Engineer: The target is N-hydroxyarylamine O-acetyltransferase from Bacteroidota: MNPLPYLARLQYTAQPAVNLSTLRELQAAHLLRVPFENLDIHLGRRIELAGSYAKIVGQGRGGFCYELNGAFAELLRALGFTVRLISARVHTSAGEFGPEFDHMACLVTLPGTDYLVDVGFGEFSLGPLALTLDVEQEDPRGQFRLRRHDAHYLVVEKFDGRRFQPEYLFQETPREVAEFAAMCHFHQTSPESHFTRKRLCTRPTLTGRVTITGHTLRIKDGANLTETELVDPAEFDRALYQYFEIRL

The starting design is a 91-residue minibinder: SEEVDEEFKKILSKFSEKELEAAKFLIRFFKYFDISKEKAIELLKLLKKGSELSKKIREEKKDLVKEHAKLQGKYSDELIKLFFKLLRKEN

Here is the predicted structure of the unmutated complex.
């Protein structure tokens, strides 16, 4: 895969090198420039994970976790990083953890330690999290901690203002893209998946977040929250272009 | 220097309590990427200008979707561009 068009998509102009500084910059750029979105599901377009580069880079689109982290892993590999995909079991509102392959993330190996890298989970860290257990890690998006969950799983946790809450379980076991195909299909087709219920397009900003959910535009800018109804398809299309540079 | 420190404090003193929350997010980025106070002042000035324009538009009760979209898009993009430009020209 040619990394130069992808770097241009991220507006990344520095000379990339295989180190933590470059990894931090690329992850931040990806989160700020490439939205999380499920729009193809609601257009009846089948998502093929082999097509993620062409969609994200060529069409200026985003994607959901499999597309975002799958494509980002390929960019990092093309730049010379050592990267493996991992399966994650997402913490649910019921207090349980979902199935294997419910989420995809990356582990990146650098001298000294591995890093958990995720550009596809929504409200998560801006930068890589060191795979160092029981250490609180500061990030522009909050405080995070990795811990041993049991004999088989690690857990990544995020501080909610009162306590650390689990986000997802994972194993360090490397996974292939093809192993995610069944869960990717489930999330595109099942009425039990949240992704089939409402259109979603969201990205962080340096001061907050912009989100379209269904017919609602939400703009958070520090303490200020604005919600506006997108009354018709033309308003939806204009907001989508103006905030995300997406044309369907 | 003391001149830069005083300008940094002066800029922050112009932010309301609500505006300071947006500035706090931006300051976390400064710290995370080791952006100097001199360069941070440029970003804070841009943030303050955007906040003042956004307040003026809300008070006039214009079509918030159109005007807020234009303002947010412009200032978000400019902040991101300036942020990465400043990271690259540390020489």
């Amino acid at each position: 895969m040619n990394p130069l068009p992808y770097l241009a998509r991220l507006q990344y102009t520095a000379q990339p090198a295989v180190n933590l500084s470059t990894l931090r910059e690329l992850q931040a750029a990806h989160l700020l420039r490439v939205p999380f979105e499920n729009l193809d599901i609601h257009l009846g377009r089948r998502i093929e994970l082999a097509g993620s580069y062409a969609k994200i880079v060529g069409q200026g689109r985003g994607g959901f976790c499999y597309e975002l982290n799958g494509a980002f892993a390929e960019l990092l590999r093309a730049l010379g990083f050592t990267v493996r995909l991992i399966s994650a079991r997402v913490h649910t509102s019921a207090g349980e953890f979902g199935p294997e392959f419910d989420h995809m993330a990356c582990l990146v190996t650098l001298p000294g330690t591995d890093y958990l890298v995720d550009v596809g989970f929504g409200e998560f860290s801006l930068g890589p999290l060191a795979l160092t257990l029981d250490v609180e890690q500061e990030d522009p998006r909050g405080q995070f901690r990795l811990r041993r969950h049991d004999a088989h799983y690690l857990v990544v946790e995020k501080f909610d203002g009162r306590r650390f809450q689990p986000e997802y379980l994972f194993q360090e076991t490397p996974r292939e893209v093809a192993e995610f195909a069944a869960m990717c299909h489930f999330h595109q087709t099942s009425p039990e998946s949240h992704f089939t219920r409402k259109r979603l397009c969201t990205r962080p900003t340096l001061t907050g977040r912009v989100t379209i959910t269904g017919h609602t535009l939400r703009i958070k800018d520090g303490a200020n929250l604005t919600e506006t109804e997108l009354v018709d398809p033309a308003e939806f299309d204009r907001a989508l272009y103006q905030y995300f540079e997406i044309r369907l | 220097s003391e001149e830069v420190d005083e300008e940094f404090k002066k800029i922050l003193s112009k932010f309301s309590e609500k505006e300071l929350e947006a500035a706090k997010f931006l300051i976390r980025f400064f710290k995370y990427f080791d952006i100097s106070k001199e360069k941070a002042i440029e970003l804070l000035k841009l943030l303050k200008k955007g906040s003042e324009l956004s307040k003026k538009i809300r008070e006039e009760k214009k079509d918030l979707v159109k005007e807020h979209a234009k303002l947010q898009g412009k200032y978000s993009d400019e902040l991101i561009k300036l942020f990465f430009k400043l990271l690259r020209k540390e020489n």

Where do they meet?

Analyst: Binder helices 2 and 4 supply most of the interface. They cover the target's L206 and T207 loop, reach loops around P140 and G222, and lie against its helix from R24 to R33. All structures and binding effects here are computed, not measured, and may be mistaken.

Engineer: The first candidate changes the binder from Y to I at position 32 and A to V at 69. What happens?

Analyst: Y32 hydrogen-bonds to target R24 and rests against G127 and P140, while A69's backbone bonds to target Y243. Predicted affinity decreases sharply, and no reliable pose emerges. Losing the tyrosine's bond or crowding position 69 could be responsible.

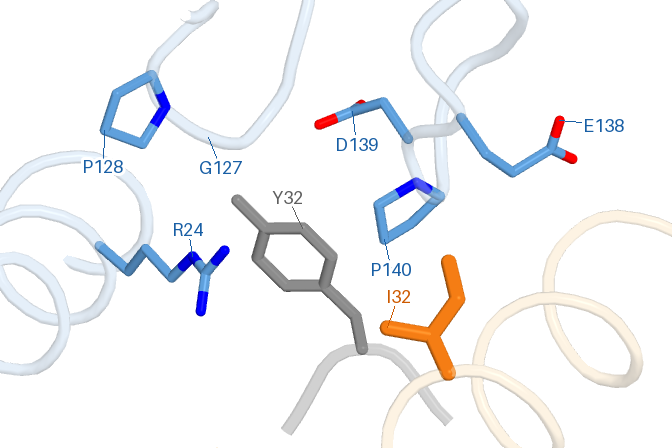
Y to I at 32 near target R24 and P140, with the old side chain gray, the new orange and target residues blue. Each close-up shows one of several predicted models, with close polar atoms joined by dashes; the text goes by what most predictions agree on, which may be fewer bonds.

Engineer: What about A to S at position 22?

Analyst: A22 sits against target T207. The mutation is predicted to be neutral, so the baseline stays. Serine keeps that contact and hydrogen-bonds to target D221, perhaps only repaying the cost of removing water from its hydroxyl.

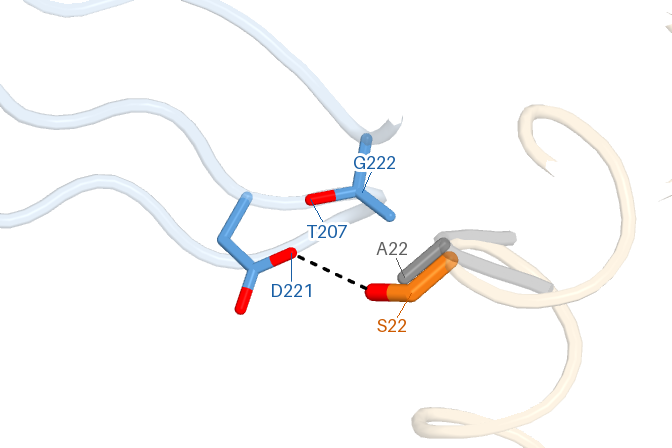
A to S at 22 beside target T207, D221 and G222.

Engineer: And L to E at position 26?

Analyst: L26 meets target L206. Glutamate is expected to hurt badly, leaving the binder's placement uncertain. A charge probably fits poorly against that hydrophobic side chain.

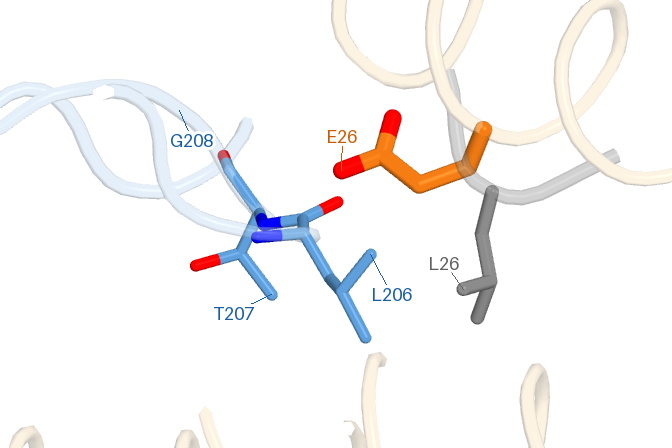
L to E at 26 with target L206, T207 and G208.

Engineer: How does R to K at position 58 fare?

Analyst: R58, in helix 3, has no consistent target contact. Predicted affinity is much higher, and this becomes the baseline. Lysine makes no lasting contact either. Elsewhere, binder I80 trades target R33 for T205, and binder R88 hydrogen-bonds to target T13, but these shifts don't clearly explain the gain.

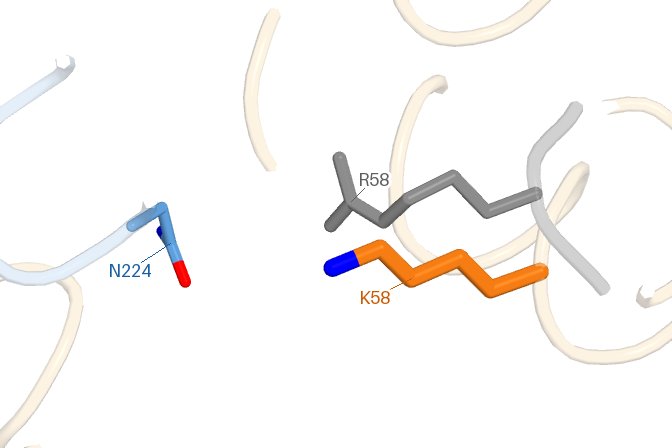
R to K at 58, shown with target N224.

Engineer: Take Y to P at position 32, Q to F at 72 and F to L at 83.

Analyst: Y32 and Q72 hydrogen-bond to target R24 and T226 respectively, and F83 touches target L206. The set is predicted to be strongly deleterious, with no dependable pose. Proline may disrupt helix 2, though the other mutations could also contribute.

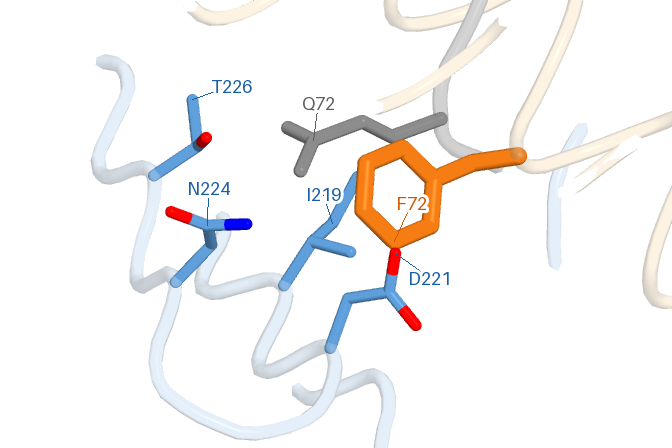
Q to F at 72, overlaid on the earlier pose, near target I219 and T226.

Engineer: What of K to A at position 18, E to D at 21 and I to V at 80?

Analyst: K18 grazes target N224, E21 lies against target G222 and A223, and I80 contacts target L32, T205 and L206. Predicted affinity decreases greatly. The binder shifts: A18 forms a backbone bond with target A223, D21 disengages, and V80 meets target Q11. The shorter side chains may no longer support the earlier fit.

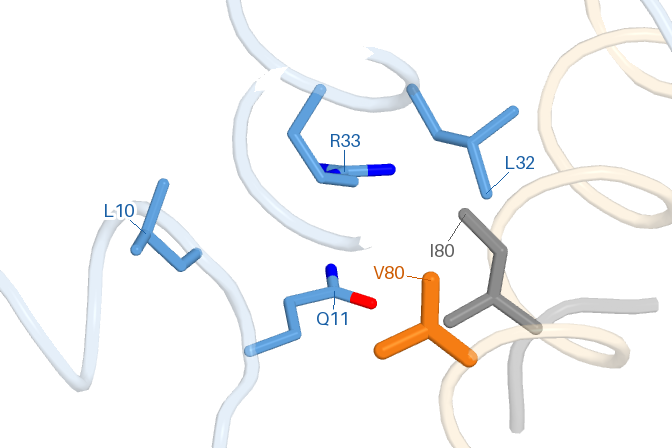
I to V at 80 near target Q11 and L32, with the old binder overlaid on the new pose.

Engineer: And R to A at position 88?

Analyst: R88, late in helix 4, touches and hydrogen-bonds to target T13. Predicted affinity is lower with alanine. It touches target A14 but loses the bond, suggesting this position benefits from a longer reach.

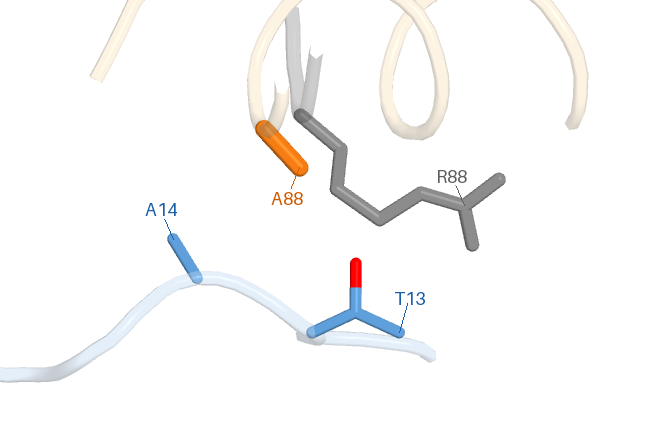
R to A at 88 beside target T13 and A14.

Engineer: Consider A to P at position 69, I to P at 80 and L to F at 87.

Analyst: A69 contacts target T226 and Y243, I80 meets target L32, T205 and L206, and L87 has no regular partner. This is expected to hurt severely. No convincing complex forms, plausibly because the prolines distort helix 4.

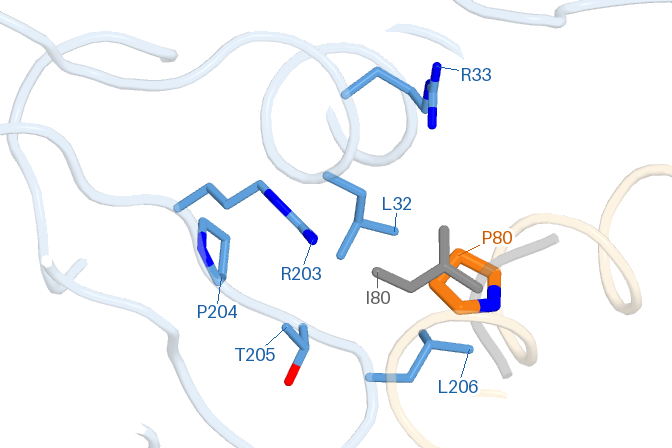
I to P at 80 among target L32, T205 and L206.

Engineer: What about Y to P at position 32, A to I at 40 and G to E at 73?

Analyst: Y32 engages target R24 and P140, A40 lacks steady contact, and G73 skims target I219 and Y243. Predicted affinity is far lower, and the pose is unresolved. Proline is again a suspect, but glutamate may also lack room where glycine fits.

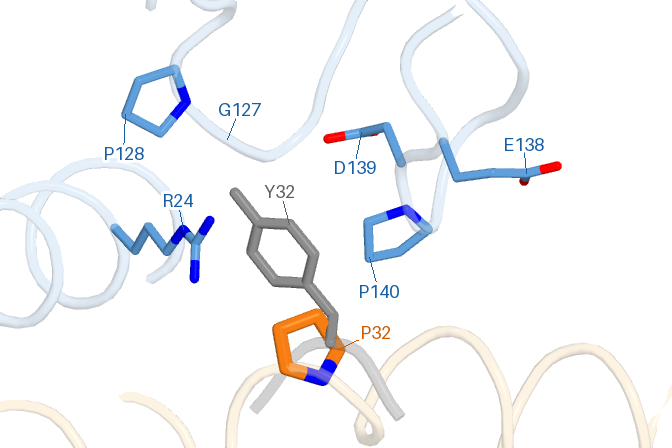
Y to P at 32, overlaid on the earlier pose, near target R24 and P140.

Engineer: And A to V at position 69, L to F at 79 and F to K at 84?

Analyst: A69 meets target T226 and Y243, L79 brushes target L206 and T207, and F84 covers target A29 and L32. The candidate is predicted to be highly deleterious and cannot be placed reliably. Lysine on that nonpolar patch is one possible cause, and crowding by valine another.

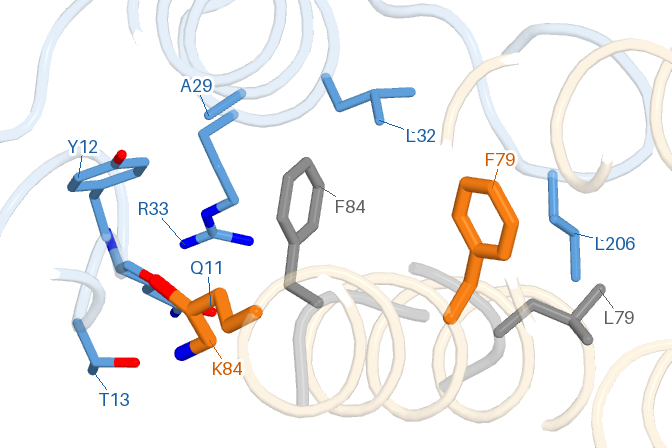
F to K at 84 and L to F at 79 with target A29, L32 and L206.

Engineer: How about A to L at position 22, F to M at 29 and D to L at 77?

Analyst: A22 touches target T207 and D221, F29 spans target L126, P140 and L206, and D77 just reaches target R203. Predicted affinity decreases. L22 keeps its partners and L77 meets target R203, Y243 and E245, but M29 loses L206. That loss may matter, as may placing leucine among charges.

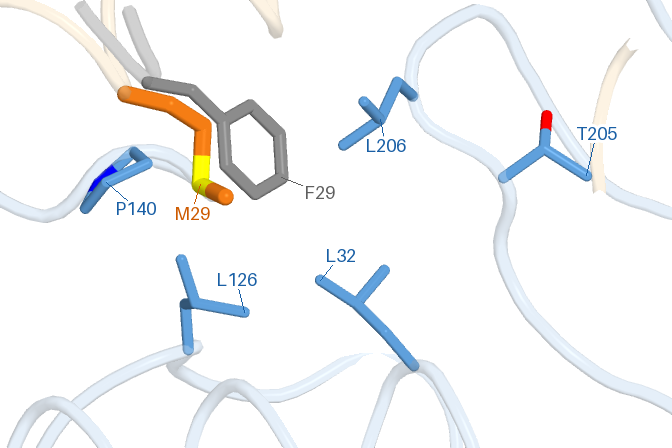
F to M at 29 amid target L126, P140 and L206.

Engineer: What follows from E to H at position 21 and R to E at 28?

Analyst: E21 rests on target G222 and A223, and R28 on target P140. Together the mutations are expected to hurt considerably. H21 retains only A223, E28 still touches P140, and helix 4 loses contacts. Repulsion between E28 and target E138 or D139 is a possibility.

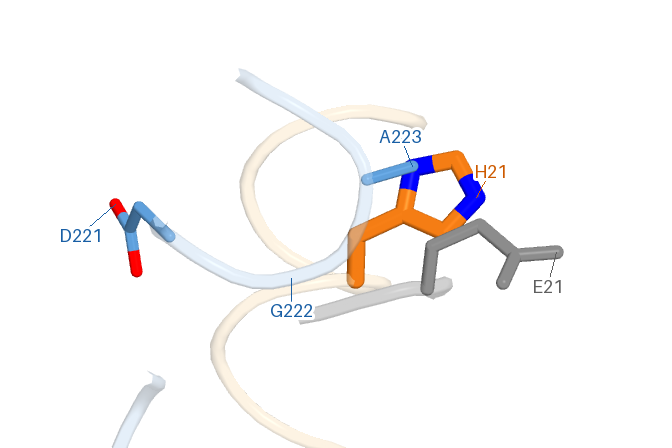
E to H at 21 beside target D221, G222 and A223.

Engineer: Take D to E at position 5, S to F at 51 and H to R at 68.

Analyst: Only H68 has any contact, a faint one with target T226. Predicted affinity increases, and all three carry forward. None of the new residues steadily touches the target, so the effect may be indirect: binder Q72 now bonds to target D221, and binder R88 exchanges target T13 for a salt bridge with E25.

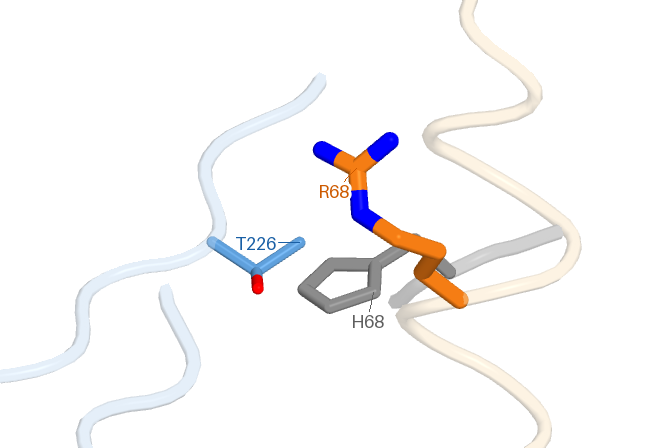
H to R at 68 near target T226.

Engineer: And F to L at position 25 with R to Y at 88?

Analyst: F25 lies on target T207 and G222, while R88 touches target A14 and pairs with E25. The combination is predicted to be beneficial and becomes the baseline. L25 keeps T207, and Y88 spreads across target Y12, A14 and E25. Ring packing may compensate for the salt bridge, though neither mutation is tested alone.

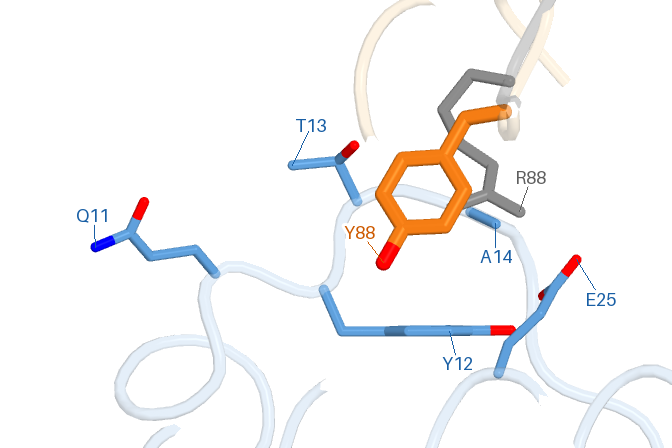
R to Y at 88 with target Y12, A14 and E25.

Engineer: What about R to K at position 28 and Y to W at 32?

Analyst: Both old residues touch target P140, and Y32 bonds to target R24. Predicted affinity is lower. K28 keeps P140, and W32 lies against target R24, G127 and P140 without the hydrogen bond. Extra ring surface may be a poor substitute for that bond, although lysine could share the blame.

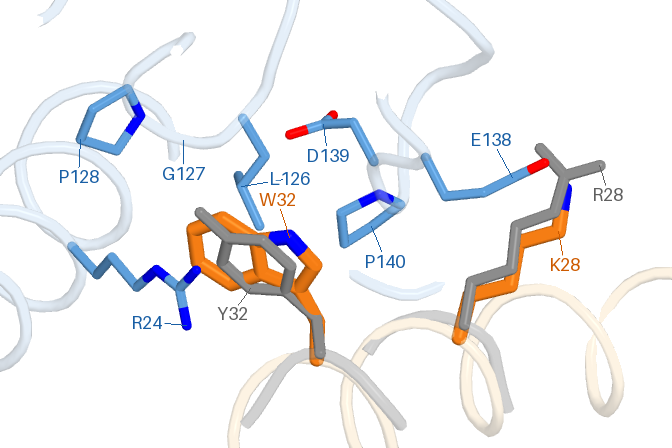
Y to W at 32 and R to K at 28 near target R24, G127 and P140.

Engineer: Consider E to K at position 59, D to N at 77 and L to A at 79.

Analyst: E59 has no stable target partner, D77 forms a salt bridge with target R203, and L79 touches target L206. Predicted affinity decreases steeply. N77 hydrogen-bonds to target R203 and Q242's backbone, while A79 scarcely reaches L206. The new bonds may not offset the lost charge pairing and packing.

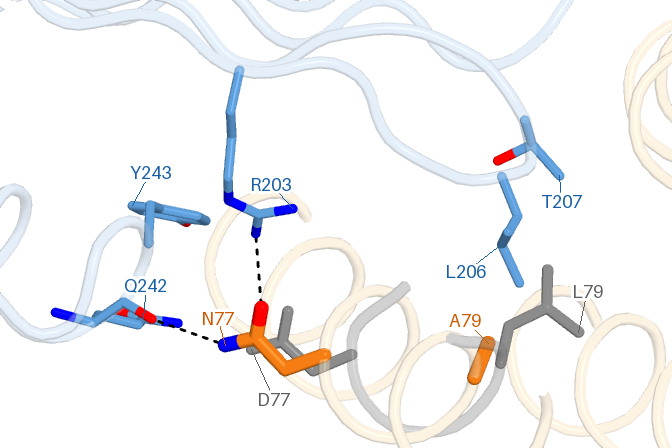
D to N at 77 and L to A at 79 with target R203, L206 and Q242.

Engineer: How do F to V at position 30, K to R at 61 and S to A at 76 fare?

Analyst: F30 and K61 lack steady contacts, and S76 grazes target T205. These mutations are expected to help, and join the baseline. A76 settles against T205 and binder I80 regains target L32, while V30 and R61 remain unengaged. Alanine's preference for helices may contribute, but its effect isn't isolated.

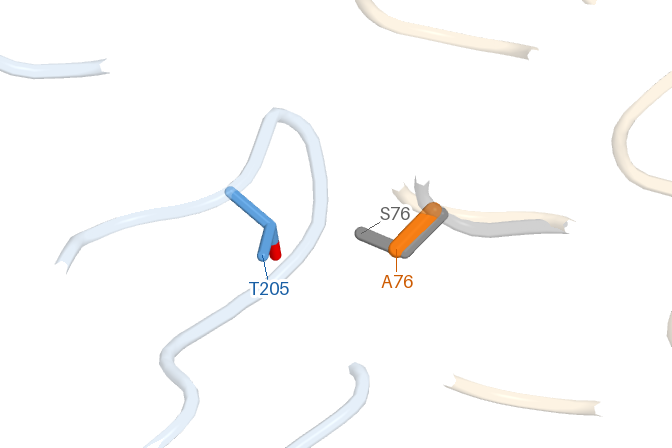
S to A at 76 beside target T205.

Engineer: And L to Q at position 25, K to L at 66 and L to N at 87?

Analyst: L25 touches target T207, and L87 brushes target E25. K66 meets target T228, bonds to E229's backbone and forms a salt bridge with E235. Predicted affinity is much lower. Q25 adds a bond to target P140's backbone and N87 changes little, but L66 only skims target R238 and Q242. Losing lysine's polar network is a plausible cause.

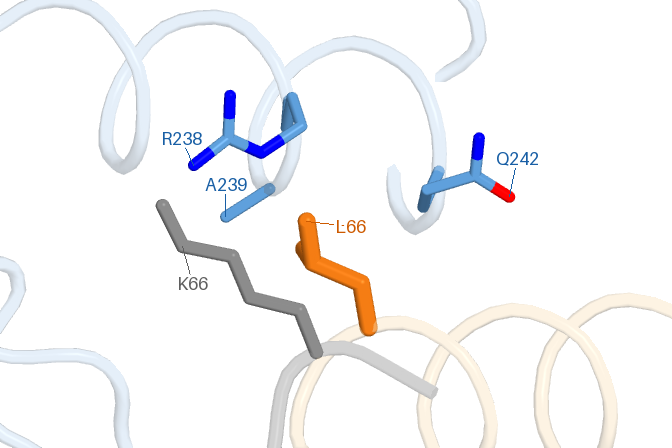
K to L at 66 near target R238 and Q242, with the old binder overlaid on the new pose.

Engineer: Which design is best overall?

Analyst: The one carrying E5, L25, V30, F51, K58, R61, R68, A76 and Y88. Its interface is confidently modelled, and its predicted affinity is far higher than the starting design's: SEEVEEEFKKILSKFSEKELEAAKLLIRFVKYFDISKEKAIELLKLLKKGFELSKKIKEERKDLVKERAKLQGKYADELIKLFFKLLYKEN

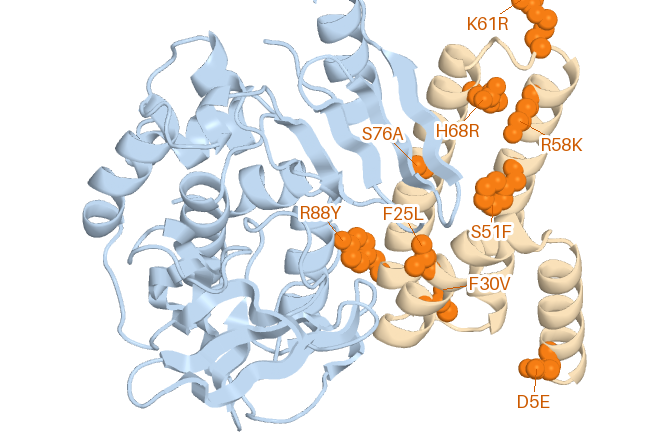
The final complex, with the target pale blue, the binder pale orange and changed side chains as orange spheres.

Engineer: What does this target want from a binder?

Analyst: The predictions favor hydrophobic side chains at binder positions 26, 29, 79, 80 and 83 around target L206, with binder F33 and F84 against the target's R24 to R33 helix. Around that core, they favor tyrosine at 32 for target R24, lysine at 66 for target E235, aspartate at 77 for target R203, and a large residue at 88. Much of this rests on combined mutations, and positions without direct contact, such as 58, also matter. They disfavor charges on the hydrophobic patches, prolines in the contacting helices, and giving up packing or salt bridges for extra hydrogen bonds.